The target was a putative leucine-rich repeat receptor-like serine/threonine-protein kinase from rosids, possibly just one domain of it. Its binding site spread across several strands, the neighbouring loops and a short helix.

Target sequence: MREMFLSDTPLTGKIPDFIGNWTKLKRLRIQGNSFEGPIPSTFSQLISMESLRISDLANVSSSLDFIKDMKNLTDLVLRNTLISGSIPSYIEEYRSLETLDLSFNNITGRIPKALFNMNNLTALFLGNNSFYGPLPEEKK

The starting design, a 66-residue minibinder: MKDYGGNEYLKFLRIKDGKLPEFNEEEVKEIKENSEKILESKDGSSWYLPKTKEMYEKVLKKVLKE

Structure prediction before any mutation:
């Protein structure tokens, strides 16, 4: 299975851990349901992922640790999913990333300057989080 | 220093060589006219922050195809 779309359903409860066993997934969309977190730790096995969109999780927070090995990502949307922690320093290793949406979460810390110098990134949505400090200065 | 913690205007678009993927020249001009330029990179690209809710919604729809 290379694509799984599960959107706009009345489904509740936890996201099934067994989705992480479909390691050839390149596109996964779980949006507009009534699931609660966390995002399953088995998702770290989805190393072929190119487009990951998860939105609208309740109750239980998640971290970004599960994306660490998803180096083929071009499109990452984790909107309204109770993500906590900070944007990881390794974010610049996602060299194919074109779109990043981490809006409506509980992400803290400063917005990393590296985001604005990633080769392929053109759209960056970070609104409604807990960032502090100024926007990064121009790159020298 | 702006307060960035709880608002939606942290939607950044990178325009390089006058171009933005999925947007034509007239749409890029509209984005530039309704956005604050916040950062200019060494490669000549510039990052823009849309200033209106209408512009944010248009961007979201085209970029995320939602």

Every structure and effect described here came from computational prediction, not from measurement.

At the start, the binder's N-terminal loop and first strand made backbone hydrogen bonds along the target. Binder F12 and W47 lay against target F116 and L124, while V59, L60, V63 and L64 of the binder's second helix gathered around target F125. Each round altered the best design so far, called the template.

Round 1 combined G5S and E30D, which together improved predicted binding to the target. In the binder's N-terminal loop, G5 had made a backbone hydrogen bond with target N129, whereas S5 made one with target F131. Position 30, in the binder's first helix, had no lasting target contact before or after. Serine may have steadied the loop, being less flexible than glycine, but neither change was tested alone. Both entered the template.

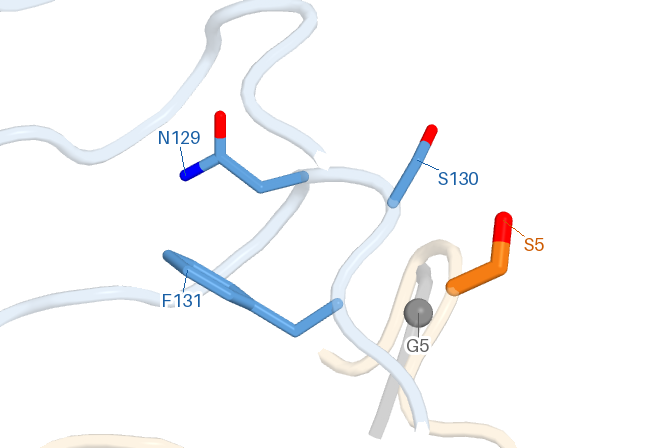
G5S near target N129, S130 and F131, with the old side chain in gray, the new one in orange and target residues in blue. These views use one predicted model apiece and draw its polar contacts as dashes; a bond that most other predictions lack is treated as absent in the text.

In round 2, the V63E variant was predicted to engage the target less strongly than the template did. V63, in the binder's second helix, had rested against target F125; with glutamate there, the binder could not be placed reliably. A charge beside an aromatic face is costly to strip of water, which may explain the loss. Valine stayed.

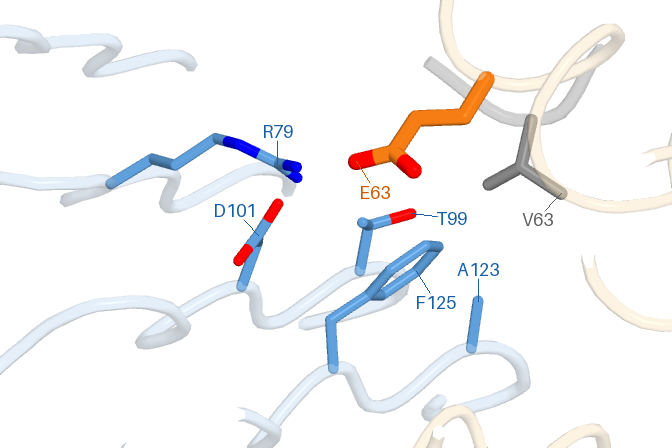
V63E with target R79, T99, D101, A123 and F125.

Round 3 gave the binder E8K, and the computed result was essentially no change in binding. Binder loop residue E8 had only grazed target G127 and N128, while lysine settled against N128. Binder D3 and S5 gained packing contacts, but S5, G6 and N7 lost backbone hydrogen bonds. These shifts may have offset one another, and the change was not kept.

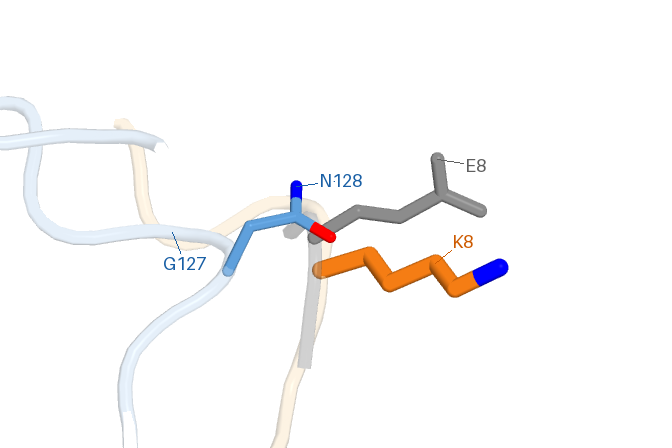
E8K beside target G127 and N128.

When introduced in round 4, E40Y and L64I impaired predicted binding. E40, on the binder's second strand, had scarcely reached target E138. L64, in its second helix, had lain against target F125 and hydrogen-bonded through its backbone to target R53. No dependable complex emerged for the variant. Isoleucine branches close to the backbone and suits helices less well than leucine, but the bulky tyrosine could also have been responsible. Both were dropped.

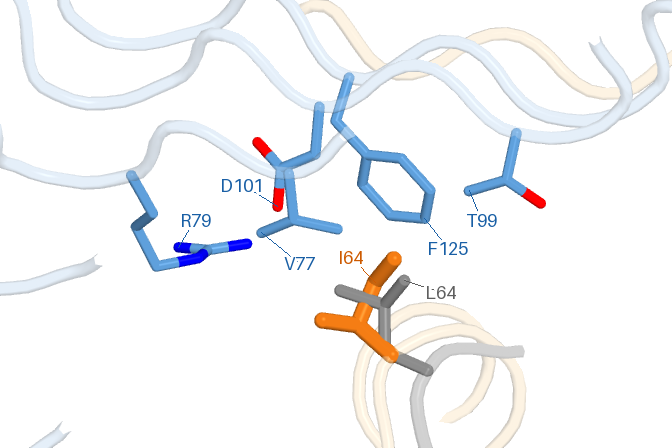
L64I with target V77, R79, T99, D101 and F125.

The round 5 variant, carrying S5Q and L10I, engaged the target less strongly than the template in the prediction. In the binder's N-terminal loop, Q5 gave up the serine's backbone bond with target F131 and found no stable replacement. I10 still packed against target L126 and made backbone bonds with both L126 and G127. The contacts pointed toward position 5, although the pairing left that unproven. The template stood.

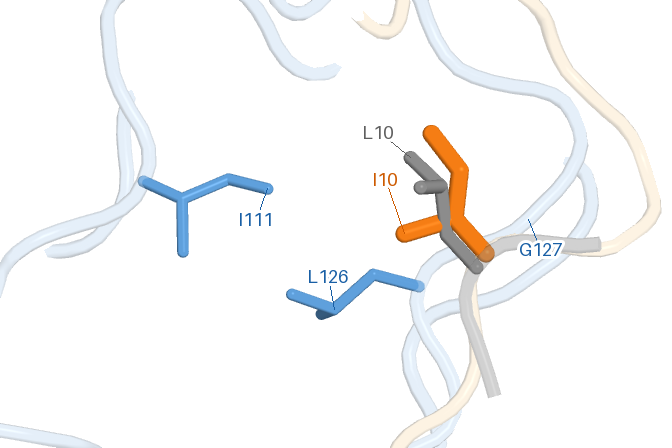
L10I near target I111, L126 and G127.

With Y4H and L13V in round 6, the expected result was a loss of binding strength. Binder loop residue Y4 had covered target G133, P134 and L135, and L13 on the first strand had met target A123. The variant's position on the target was uncertain. Both changes reduced the nonpolar surface available for packing, so either could have mattered, and neither was retained.

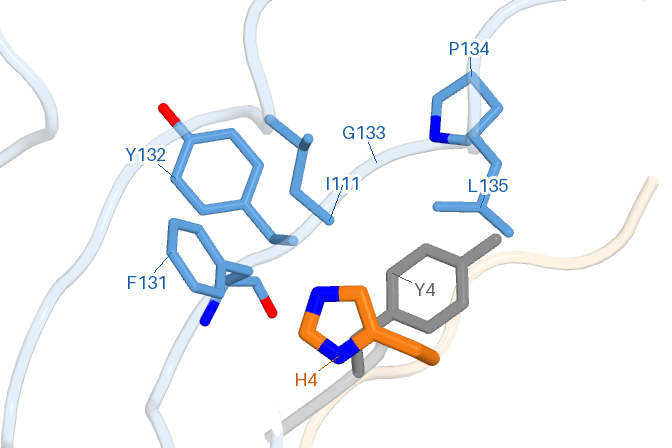
Y4H with target I111, F131, Y132, G133, P134 and L135.

Introducing D3I in round 7 impaired modelled binding. The aspartate, in the binder's N-terminal loop, had brushed target F131 and Y132, whereas isoleucine lay against target P134 and L135. Binder R14 gained a hydrogen bond to the backbone of target N119, and binder S5 lost its bond with F131. The new hydrophobic contact looked reasonable, and the contacts did not clearly explain the decline. D3 remained.

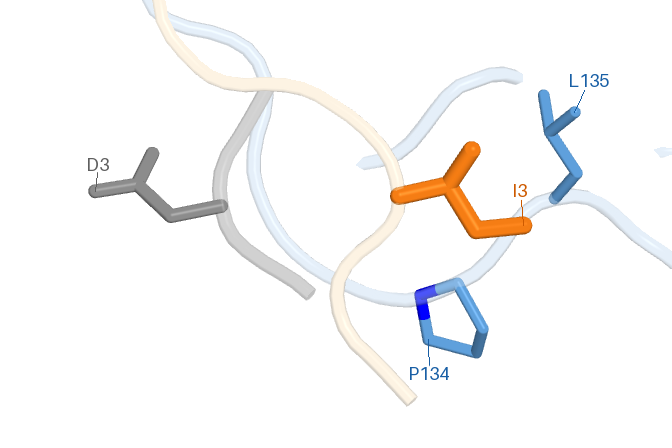
D3I near target P134 and L135, with the old binder laid onto the new pose.

In round 8, the F12Y variant was predicted to engage the target about as strongly as the template did. On the binder's first strand, tyrosine preserved the packing against target F116 and L124 and the backbone bond with L124. It lost target L135, which binder L10 picked up. The bond between binder S5 and target F131 also disappeared, suggesting that it was dispensable. The added hydroxyl seemed tolerated, but the template kept phenylalanine.

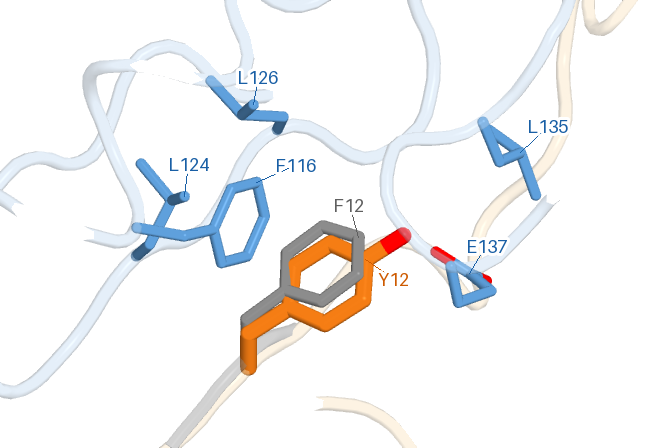
F12Y with target F116, L124, L126, L135 and E137.

Round 9 tried F12Q at the same position, and the computed result was weaker binding. Glutamine retained the backbone bond with target L124 and the contact with F116, but no longer packed against L124 or L135. Binder residues 5 to 7 lost backbone bonds, although some new packing appeared elsewhere. Taken with the tyrosine result, this suggested that the hydrophobic patch preferred a broad aromatic ring to a flexible polar amide. The change was discarded.

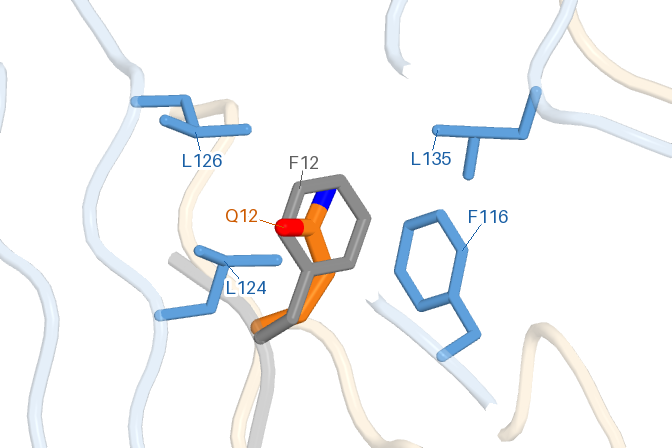
F12Q with target F116, L124, L126 and L135.

When introduced in round 10, E8L impaired predicted binding. Where the binder's glutamate had lightly touched target G127 and N128, leucine reached target F104, and binder S5 again lost its bond with target F131. Lysine had removed the same negative charge and the same bond without penalty, so neither was a sufficient explanation. This loop position may simply have preferred a polar residue. E8 stayed.

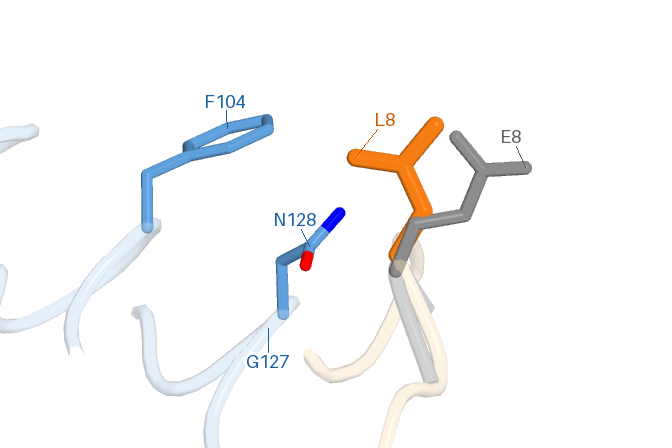
E8L near target F104, G127 and N128.

The S5Q and N7Y variant of round 11 was modelled as engaging the target less strongly than the template did. Binder S5 and N7 had made backbone bonds with target F131 and N128, but their replacements only skimmed the surface, and binder G6 lost its bond with target N129. New contacts from binder Y4 and R14 evidently did not compensate. Larger side chains may have displaced the loop; S5Q had now appeared in two poorer variants, though never alone. Neither change was adopted.

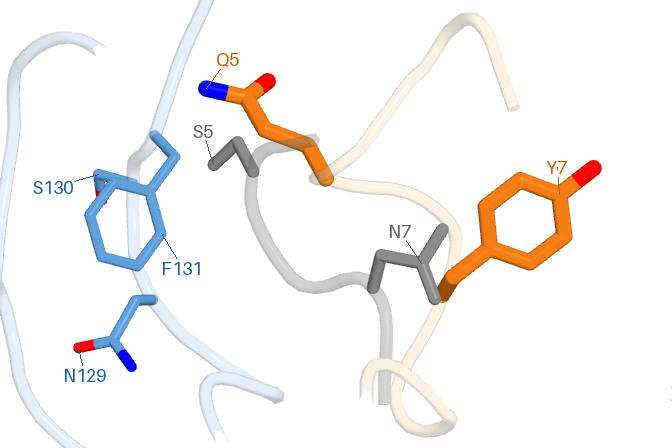
S5Q and N7Y with target N129, S130 and F131.

In round 12 the binder took on D3E and G6L, and the predicted result was a drop in binding. Within its N-terminal loop, D3 had made only glancing contact with target F131 and Y132, while G6 had shared a backbone bond with target N129. The variant yielded no trustworthy arrangement of the two chains. Glycine permits backbone angles that leucine resists, a plausible cause that this pair could not isolate. The template was unchanged.

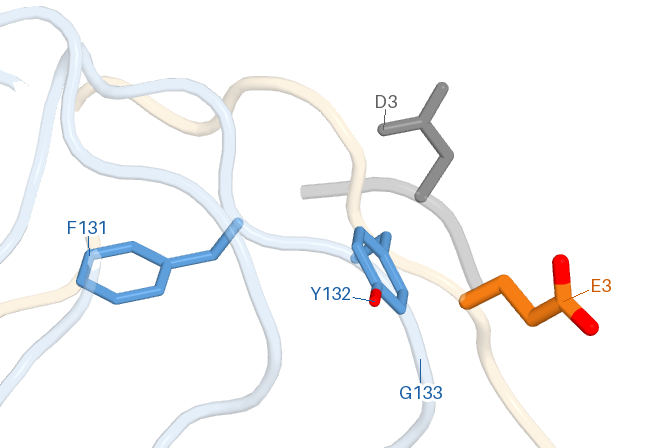
D3E beside target F131, Y132 and G133.

Introduced in round 13, K11V greatly improved predicted binding. Both lysine and valine, just ahead of the binder's first strand, packed against target F125. With valine present, Y56 of the binder's second helix also reached F125 and hydrogen-bonded to target R79. Binder R14 traded a bond to the backbone of target L121 for one to N119, while binder S5 and S41 lost bonds to target F131 and F116. A compact nonpolar residue probably suited the F125 ring better than a long charged one, and may have made room for Y56. K11V joined the template.

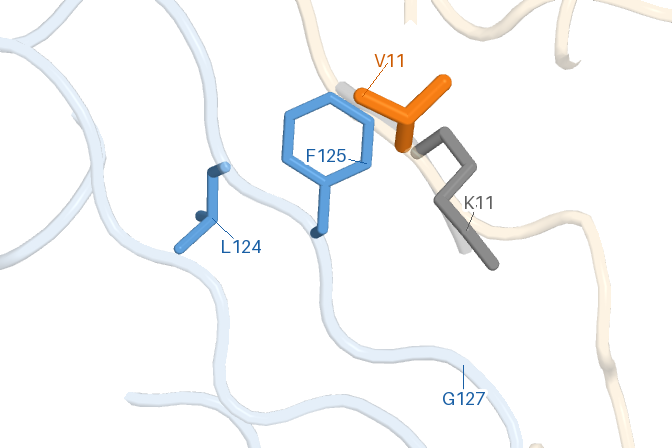
K11V with target L124, F125 and G127.

In round 14, the variant with L10D and S46K was predicted to engage the target more strongly than this new template did. Binder loop residue L10 had packed and backbone-bonded with target L126, but aspartate hardly touched that region. Position 46, on the binder's third strand, had no persistent target contact in either form. Binder D3 and Y4 gained packing against target G133 and I111 respectively, and Y4 formed a backbone bond with G133, while binder N7, R14 and Y56 lost hydrogen bonds. The loop may have settled more favorably, but the contacts gave no clear reason, and neither change could be credited alone. Both were carried forward.

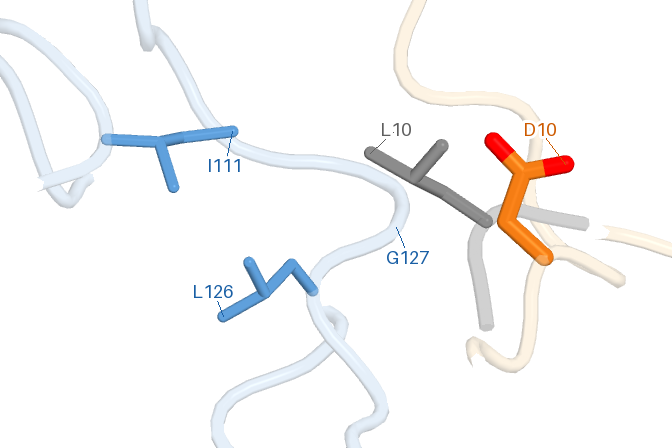
L10D near target I111, L126 and G127.

Round 15 brought K42E, and the expected result was no real change in binding. In the loop after the binder's second strand, both residues leaned on target N117 and hydrogen-bonded to it through their backbone. Such contacts need no particular charge, which probably explained the tolerance. Binder D3 gained a bond to the backbone of target G133 without evident benefit, and K42 remained.

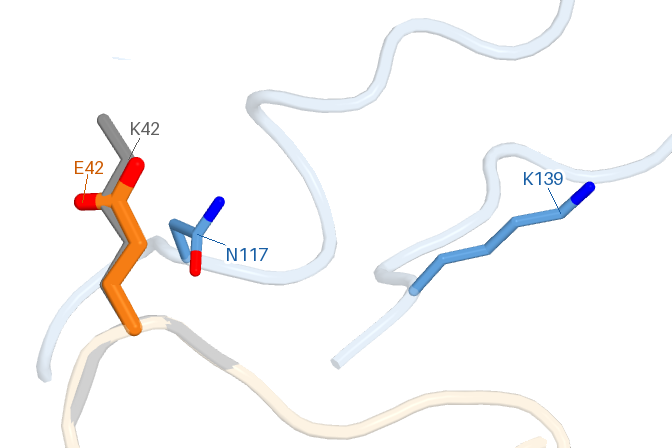
K42E with target N117 and K139.

When introduced in round 16, M1L had no appreciable effect on predicted binding. At the binder's N-terminus, leucine rested on target P134 just as methionine had, so either nonpolar side chain appeared adequate against the proline ring. The template kept M1.

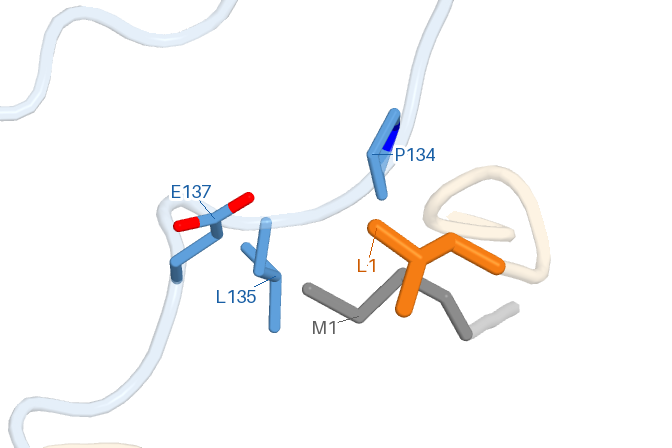
M1L near target P134, L135 and E137.

The best design was therefore the one from round 14, carrying G5S, L10D, K11V, E30D and S46K. Its predicted binding was far better than that of the starting design, and its interface was modelled with confidence.

Final sequence: MKDYSGNEYDVFLRIKDGKLPEFNEEEVKDIKENSEKILESKDGSKWYLPKTKEMYEKVLKKVLKE

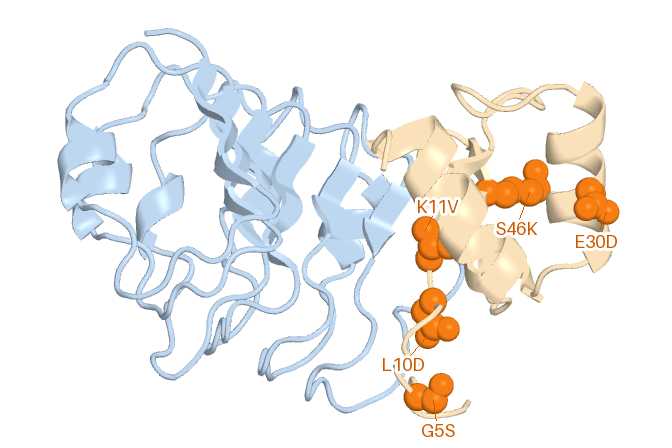
The whole final complex, with the target in pale blue, the binder in pale orange and side chains that differ from the start as orange spheres.

Overall, the predictions favored a binder that covered two hydrophobic areas of this target. Around target F125, they favored compact, nonpolar valine at binder position 11, supported by Y56, V59, L60 and L64, with V63 alongside on target T99. Around target F116, L124 and L135, they favored an aromatic ring at binder position 12, accompanied by Y4, I38, L39 and W47. Polar contacts completed the final interface: binder R14 bonded to the target backbone at M118, L121 and T122, and binder E66 formed a salt bridge with target R79. Several of these binder residues, including R14, W47 and E66, were never varied, so their roles rested on the modelled structure alone.

Binder positions 1 and 42 tolerated the substitutions tried, and position 8 accepted either charge. The changes to avoid were a negative charge at 63, a polar amide at 12, and aliphatic residues at 3 or 8. Less certainly, since the evidence came from paired changes, the predictions also favored keeping binder positions 5 and 6 small, where the loop ran close to the target's backbone.